Refining a minibinder against a Pithovirus kinase

The target is deoxynucleoside monophosphate kinase from Pithoviruses.

Target sequence: MNDQRSFMLTEKSKALKMSILGLVAYKRTGKDTLLTLLQTSSVTPYSVDHEESFWIIYANPCLSVSYIESFLRQRRRRVGFADQLKENVHRELGLTEVTEHDKDHLYINGKLLRDYYIEEGARGRAIDPLYWVKGVLPFSLEDAVVVTDVRFPNELDHINKFDCLTARLYRSPVPLPSFHDVTERGLDQAETDLLLVTSEAEYERALSLFPQYQHYKPVFVVPK

Starting binder sequence: MLKAELIEMIEVAQSNKAHLRKRIERSGGYNTERLKARIATLEEIEEFLEELLEEEEEKEKKKQ

A model of the two together, with the target as the first chain:
């Protein structure tokens, strides 16, 4: 078998083995807190008499409840599609220990760090629209991952080629992004397997923004 | 060992497709695009693996 065929076999083998949780959420929705809770707590079945919870998981009724439970129970490595591009920028600029705060506050040579990320992202996407995605999927070191920064329809389409669940997180009063912010609003019409909200009232509010979830049913609660 | 691995991977792909088709039947047409996309990907993987398996079988015949 030649090198090209051997690479393709390795790629296909990993594609069969990978298990991907993809997260779609606006900024400041609480992704980090939710991920911590999922790794430190078991979800419990939803009941109308449920005790206080921080998240209710609504699911597409076509999904097996037991499949969802086993999927969410798996320990997953956190990865971002932007991880490599950020690392490239940090290496070129000689930066270490960069924080999320620095992204919008740190200037190097008169240019904001966010702008360096935008430029490096665009460089890769000019080569291949999925340049940064293909470096992560299927080639993550671990088979079970959670992708924290799904923002574009082609990224979601790529995740859907693998064994996956996708989840939108919604919470008010998180400020809604501008209708013209394509990096934040590009997935507003996308259907995800799961919708996570902080109460039944929040589910009803989410339906005014995301009517594609109107037939979803609550299946689990993430306790505190 | 390669032939046995290819057969096992093909069986996994076929089993996964059967499971996904059953889920699509349950859905009544809602939220099936992800499941269909996964089936299409599994078909691509299966076709590649079947081609490799056929090549391995031809190599074995030539050694005889």
């Amino acid at each position: 078998m030649n090198d090209q065929r051997s690479f393709m076999l390795t790629e296909k083998s990993k594609a069969l083995k990978m298990s991907i949780l993809g997260l779609v959420a606006y900024k400041r929705t609480g992704k980090d807190t939710l991920l911590t809770l999922l790794q430190t707590s078991s979800v419990t079945p939803y009941s109308v008499d449920h005790e206080e919870s921080f998240w209710i998981i609504y699911a597409n009724p076509c999904l097996s409840v037991s499949y969802i439970e086993s999927f969410l129970r798996q320990r997953r490595r956190r990865v971002g599609f932007a991880d490599q591009l950020k690392e490239n920028v940090h290496r070129e600029l000689g930066l270490t220990e960069v924080t999320e705060h620095d992204k919008d506050h740190l200037y190097i040579n008169g240019k904001l760090l966010r702008d360096y990320y935008i430029e490096e992202g665009a460089r890769g996407r000019a080569i291949d629209p999925l340049y940064w995605v293909k470096g992560v999927l299927p080639f993550s070191l671990e088979d079970a991952v959670v992708v924290t920064d799904v923002r574009f329809p082609n990224e979601l389409d790529h995740i859907n080629k693998f064994d996956c669940l996708t989840a939108r997180l919604y919470r008010s009063p998180v400020p809604l992004p501008s209708f013209h912010d394509v990096t934040e609003r590009g997935l507003d019409q996308a259907e995800t397997d799961l919708l996570l909200v902080t109460s039944e009232a929040e589910y009803e509010r989410a339906l005014s923004l995301f009517p594609q979830y109107q037939h979803y049913k609550p299946v689990f609660v993430v306790p505190k | 060992m390669l032939k046995a691995e290819l057969i096992e991977m093909i069986e996994v792909a076929q089993s996964n497709k059967a499971h996904l088709r059953k889920r699509i039947e349950r859905s009544g047409g809602y939220n099936t695009e992800r499941l269909k996309a996964r089936i299409a990907t599994l078909e691509e993987i299966e076709e590649f693996l079947e081609e490799l398996l056929e090549e391995e079988e031809e190599k074995e015949k030539k050694k005889q």

Every structure and every change in binding described here comes from computation, not from experiment.

Step 1. The starting binder is the first parent sequence. L42H replaces a leucine in its second helix that only grazes target Leu16. Computed binding is essentially unchanged. The histidine grazes Leu16 too, which suggests that this position contributes little in either form. The parent keeps its leucine.

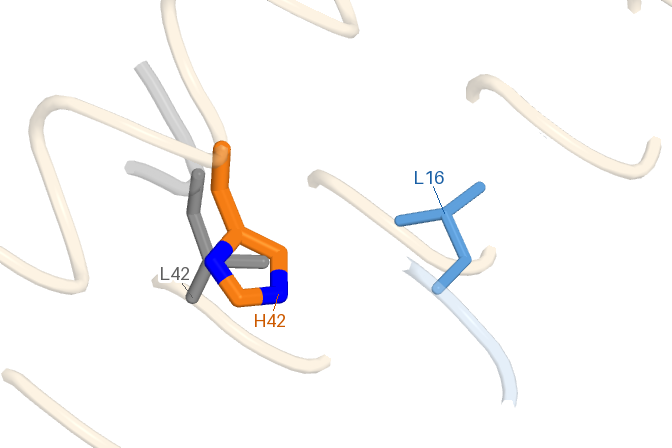
L42H beside target Leu16, with the old side chain in gray, the new one in orange and the target in blue. Only one of the repeated predictions is pictured each time, with dashes for its possible hydrogen bonds; the discussion ignores those that don't recur across predictions.

Step 2. M9F and A37H come together. Met9, in the binder's first helix, lies against target Leu9, Ser13 and Leu16, while Ala37, in the second, brushes target Asn160. The calculation strongly disfavors the pair, and it is dropped. The binder can no longer be placed reliably, so its new contacts are unknown. Either rigid ring might crowd the interface, but their effects cannot be separated.

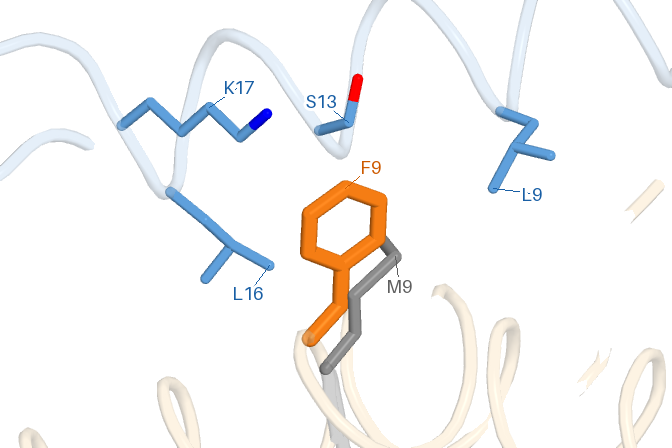
M9F with target Leu9, Ser13, Leu16 and Lys17.

Step 3. L52A shortens a leucine, late in the second helix, that rests on target Leu9. The modelled interaction gets weaker, and Leu52 stays. Alanine makes no lasting contact with the target, probably because a lone methyl group cannot reach this hydrophobic patch.

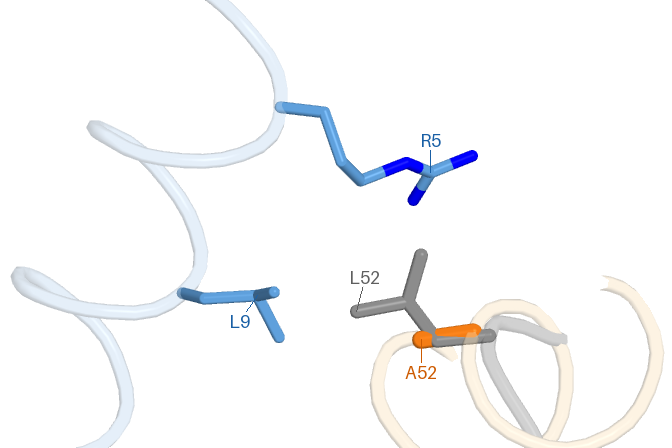
L52A with target Arg5 and Leu9.

Step 4. F48E and L52M alter neighboring turns of the second helix, where Phe48 covers target Met8, Leu9 and Lys12, and Leu52 meets Leu9. Computed binding goes down, so neither is kept. Glu48 forms a salt bridge with Lys12, and Met52 touches Met8 and Leu9, while binder Lys59 comes near the like-charged target Arg5. The salt bridge may be poor compensation for the ring's nonpolar surface, though the methionine could share the blame.

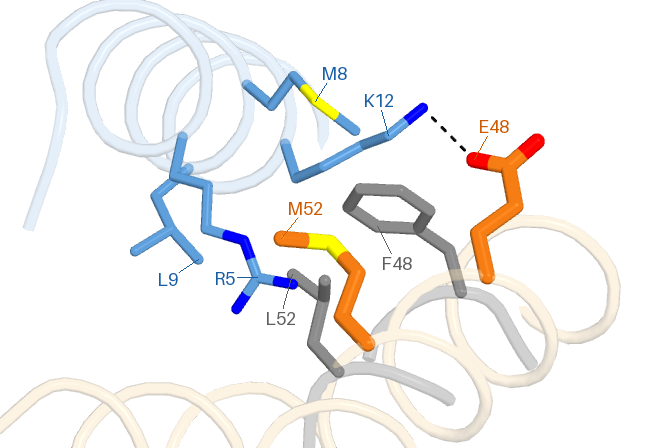
F48E and L52M with target Arg5, Met8, Leu9 and Lys12.

Step 5. N31L replaces an asparagine near the start of the second helix that skims target Asn60, Cys62 and Glu191. The substitution is predicted to be helpful and enters the parent sequence. Leu31 settles against target Leu63, while binder Tyr30 gains contact with Glu191 and binder Ile45 with Ala15. A hydrophobic side chain likely suits the leucine in this target loop better than a polar amide does.

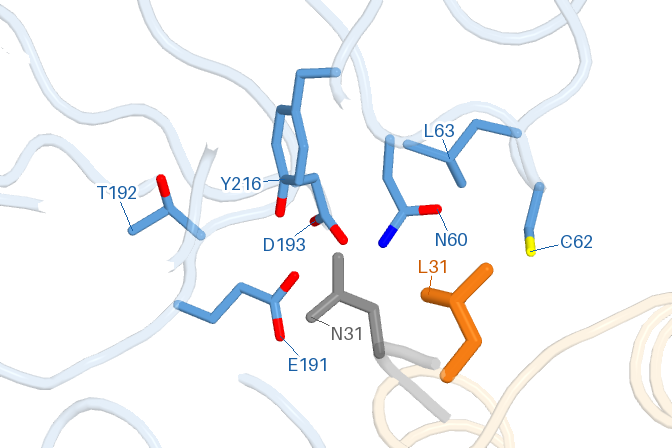
N31L among target residues including Asn60, Cys62, Leu63 and Glu191.

Step 6. R38K and F48D change two sites on the second helix. Arg38 hydrogen-bonds to the backbone of target Lys161 and leans on Phe162, and Phe48 covers Met8, Leu9 and Lys12. This variant is expected to be a much weaker binder and is discarded. No trustworthy arrangement of the complex emerges. Lysine has fewer hydrogen-bond donors than arginine, and aspartate puts a charge by a nonpolar patch, so either could be responsible.

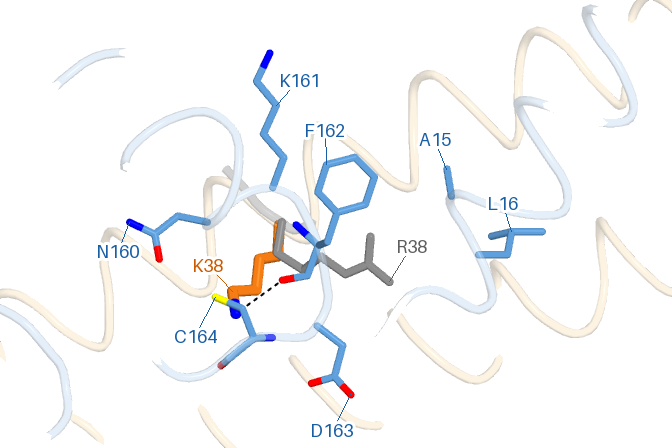
R38K with target residues including Ala15, Leu16, Lys161 and Phe162.

Step 7. L31D puts an acid in place of the leucine that touches target Leu63. The calculation disfavors it, and the parent is unchanged. Asp31 sits near target Asp193, and binder Tyr30 loses touch with Glu191. Repulsion between the aspartates probably adds to the cost of giving up a hydrophobic contact.

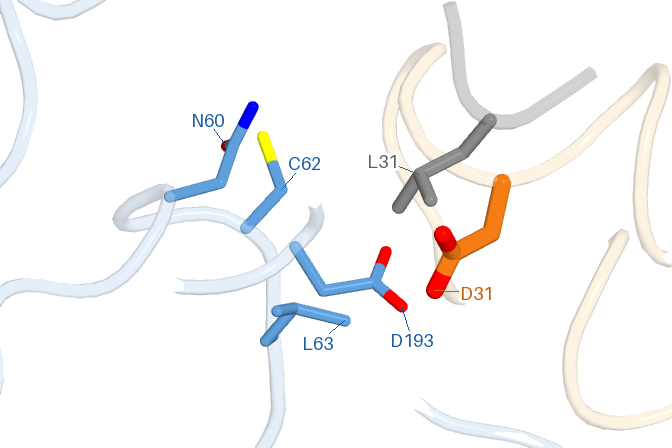
L31D with target Asn60, Cys62, Leu63 and Asp193.

Step 8. L6Y and L42F add an aromatic ring to each helix, where Leu6 and Leu42 only graze target Leu9 and Leu16, respectively. Computed binding falls sharply, and both leucines stay. Each ring does make fuller contact with its target leucine. However, binder Arg34 loses its backbone hydrogen bond to Cys164, binder Arg38 trades the backbone of Lys161 for those of Asn160, Phe162 and Cys164, and binder Thr41 leaves Lys161. The added bulk may shift the binder out of its better fit, with neither ring singled out.

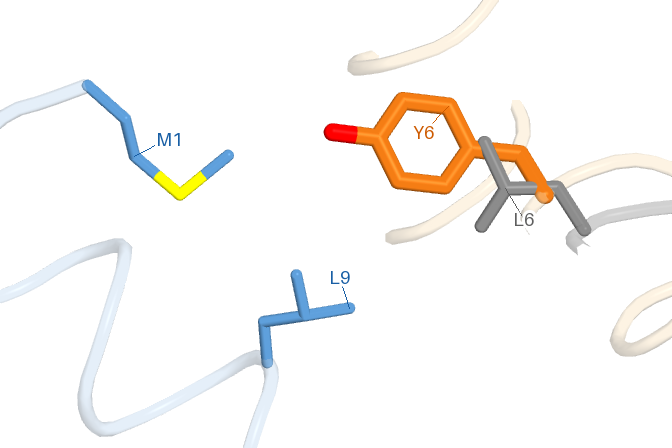
L6Y with target Met1 and Leu9.

Step 9. R34I removes a second-helix arginine that hydrogen-bonds to target Asn160 and the Cys164 backbone and forms a salt bridge with Asp193. The change is predicted to be harmful and is not retained. Ile34 only rests against Asn160, and binder Val12 and Ile45 lose contact with Leu16 and Ala15, respectively. This polar site seems to need a charged hydrogen-bond donor, which isoleucine cannot supply.

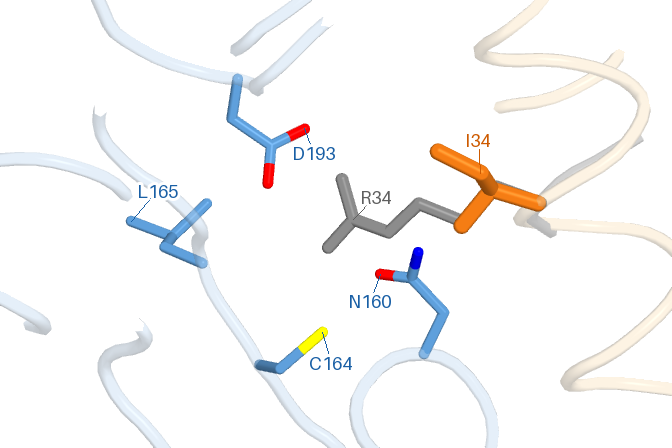
R34I with target Asn160, Cys164, Leu165 and Asp193.

Step 10. I24A trims a first-helix isoleucine that has no consistent contact with the target. The modelled interaction gets stronger, and Ala24 joins the parent sequence. Alanine does not engage the target either, so the contacts leave this gain unexplained. An effect on the binder's own fold is possible, since alanine favors helices.

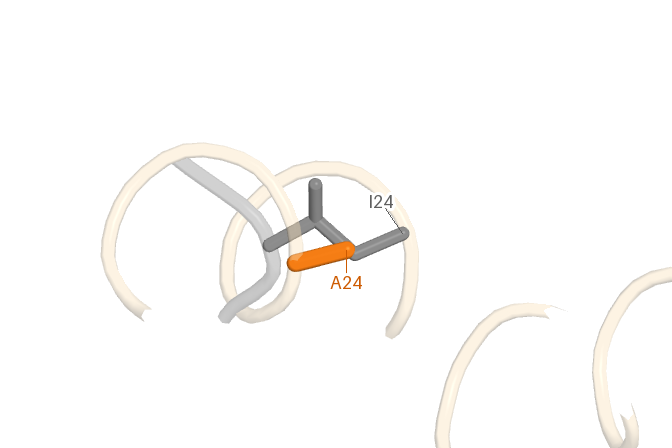
I24A, with no target residue near enough to draw.

Step 11. R34K and A37T sit a turn apart on the second helix. Arg34 touches target Asn160 and Cys164 and pairs with Asp193, while Ala37 brushes Asn160 and Lys161. The calculation favors the combination, and both are carried forward. Lys34 preserves those contacts, salt bridge included, and hydrogen-bonds to the Cys164 backbone, as arginine did in some earlier models. Thr37 sits more snugly against Asn160 and Lys161. Keeping the charge while filling a small gap may explain the gain, but neither substitution is tested alone.

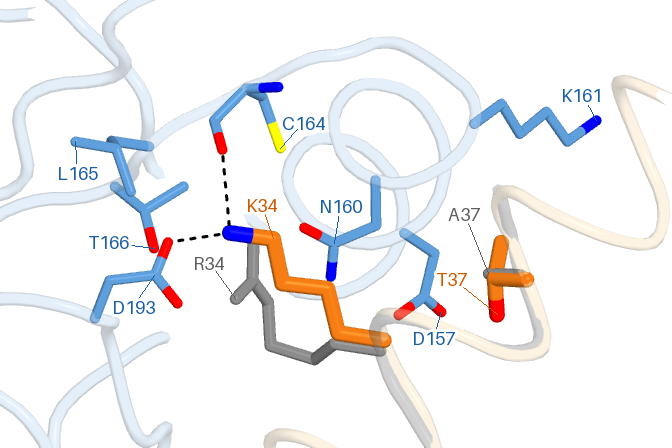
R34K and A37T with target residues including Asn160, Lys161, Cys164 and Asp193.

Step 12. M9L and F48N both face the helix near the target's N-terminus. Binder Met9 touches target Leu9, Ser13 and Leu16, and Phe48 touches Met8, Leu9 and Lys12. Computed binding drops, so the parent stands. The new leucine reaches only Leu16 and the asparagine only Lys12. Binder Leu49 and Leu52 pick up Lys12 and Met8, but Leu52 loses Met1, and binder Lys59 approaches the positive Arg5. Both substituted positions let go of target Leu9, a plausible shared cause.

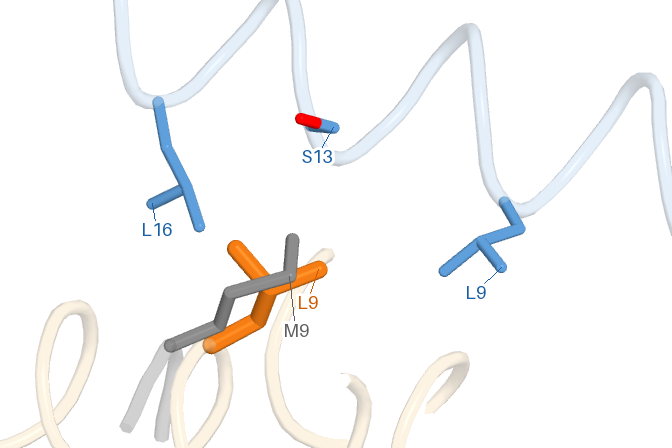
M9L with target Leu9, Ser13 and Leu16.

Step 13. L31K gives a positive charge to the position where leucine now lies against target Cys62 and Leu63. The result is expected to be a weaker binder and is set aside. Lys31 finds no steady partner, and binder Tyr30 loses its hydrogen bond to Thr166 and its contacts with Glu191 and Thr192. With both charges disfavored here, nonpolar character appears to matter more than complementing the nearby acids.

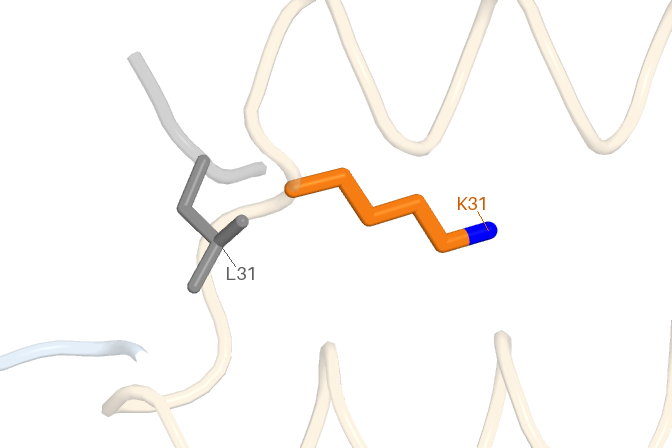
L31K, with the old binder overlaid on the new pose and no target residue near enough to draw.

Step 14. T32K changes the next residue along the helix, a threonine with no regular target contact. It is predicted to be harmless, but offers no clear gain and is not adopted. Lys32 also stays off the target, which probably explains why a charge is tolerated here.

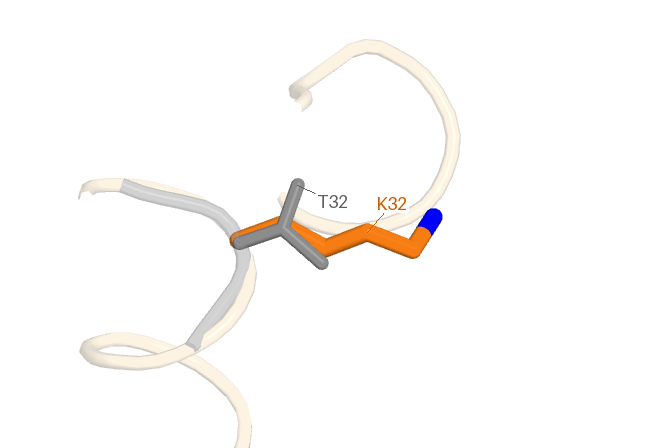
T32K, with no target residue within drawing distance.

Step 15. L31V tries a smaller hydrophobic residue in place of the leucine against target Cys62 and Leu63. Computed binding holds about level, and the parent retains Leu31. Valine keeps both contacts and adds Asn60, while binder Ser27 meets Cys62. The site seems to accept either aliphatic shape.

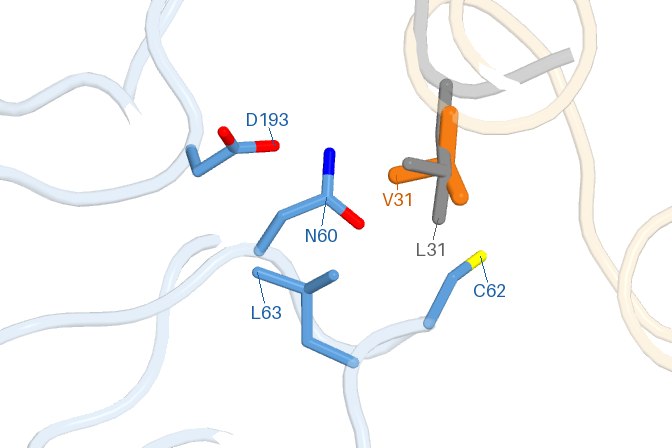
L31V with target Asn60, Cys62, Leu63 and Asp193.

Step 16. F48M exchanges the ring over target Met8, Leu9 and Lys12 for a flexible nonpolar chain. The modelled interaction weakens, and Phe48 remains. Methionine holds Met8 and Lys12 but misses Leu9, and binder Leu2 and Leu52 both lose target Met1. This lone substitution suggests that hydrophobicity is not enough and the ring's breadth matters, consistent with the losses in every pair that replaced it.

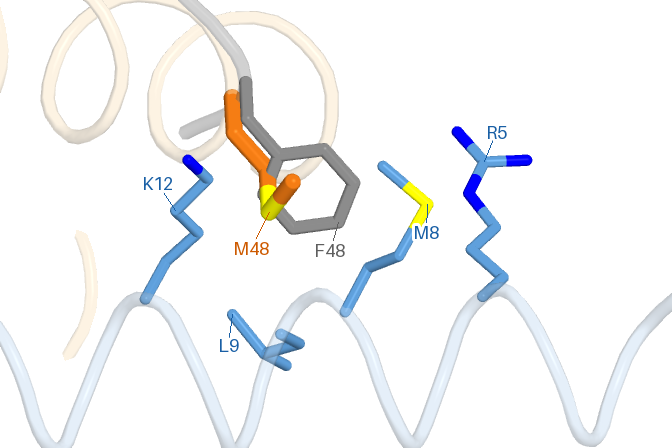
F48M with target Arg5, Met8, Leu9 and Lys12.

Step 17. K34H and E51D alter salt bridges far apart on the second helix. Lys34 pairs with target Asp193, touches Asn160 and hydrogen-bonds to the Cys164 backbone, while Glu51 pairs with target Arg5. The substitutions are predicted to be very harmful together, and neither is kept. His34 contacts and hydrogen-bonds to Asn160 alone, and Asp51 hardly reaches Arg5. Binder Tyr30 also loses Thr166 and Thr192, and binder Val12 loses Leu16. Shorter side chains and histidine's mostly neutral ring likely cost both salt bridges, though each one's share is unknown.

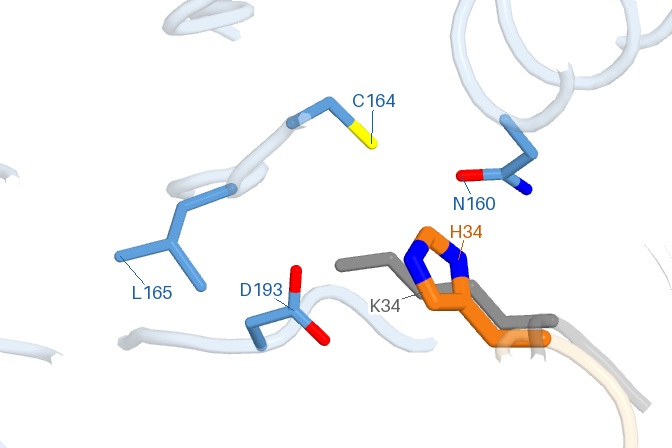
K34H with target Asn160, Cys164, Leu165 and Asp193.

The best design overall is the parent from step 11, carrying I24A, N31L, R34K and A37T. It is expected to be a much stronger binder than the starting sequence, and its interface is modelled with confidence.

Final binder sequence: MLKAELIEMIEVAQSNKAHLRKRAERSGGYLTEKLKTRIATLEEIEEFLEELLEEEEEKEKKKQ

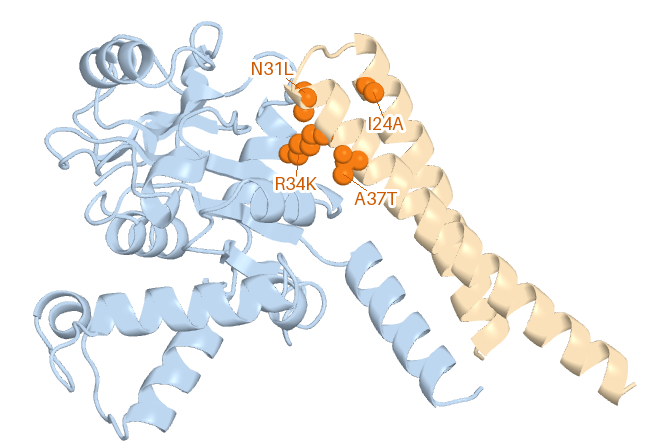
The final complex, with the target in pale blue, the binder in pale orange and the side chains that differ from the start as orange spheres.

Along the target's N-terminal helix, the predictions favor broad nonpolar coverage of Met8, Leu9 and Leu16. Binder Phe48 and Leu52 have the most direct support, with Met9, Val12 and Ile45 extending the surface and Glu51 and Glu55 forming salt bridges with target Arg5.

Around target Asn160, Cys164 and Asp193, they favor a long, positive side chain at binder position 34, with lysine alongside Thr37 faring best. Binder Arg38 donates hydrogen bonds to the target backbone and Tyr30 to Thr166, although neither is tested alone. Position 31 prefers leucine or valine against target Cys62 and Leu63, and alanine is favored over isoleucine at 24, away from the interface.

The predictions argue against a charge at 31, isoleucine at 34, alanine at 52 and replacing the ring at 48. They also caution against adding rings at 6 and 42 or at 9 and 37, and against shortening both 34 and 51, though these changes are only tested in pairs.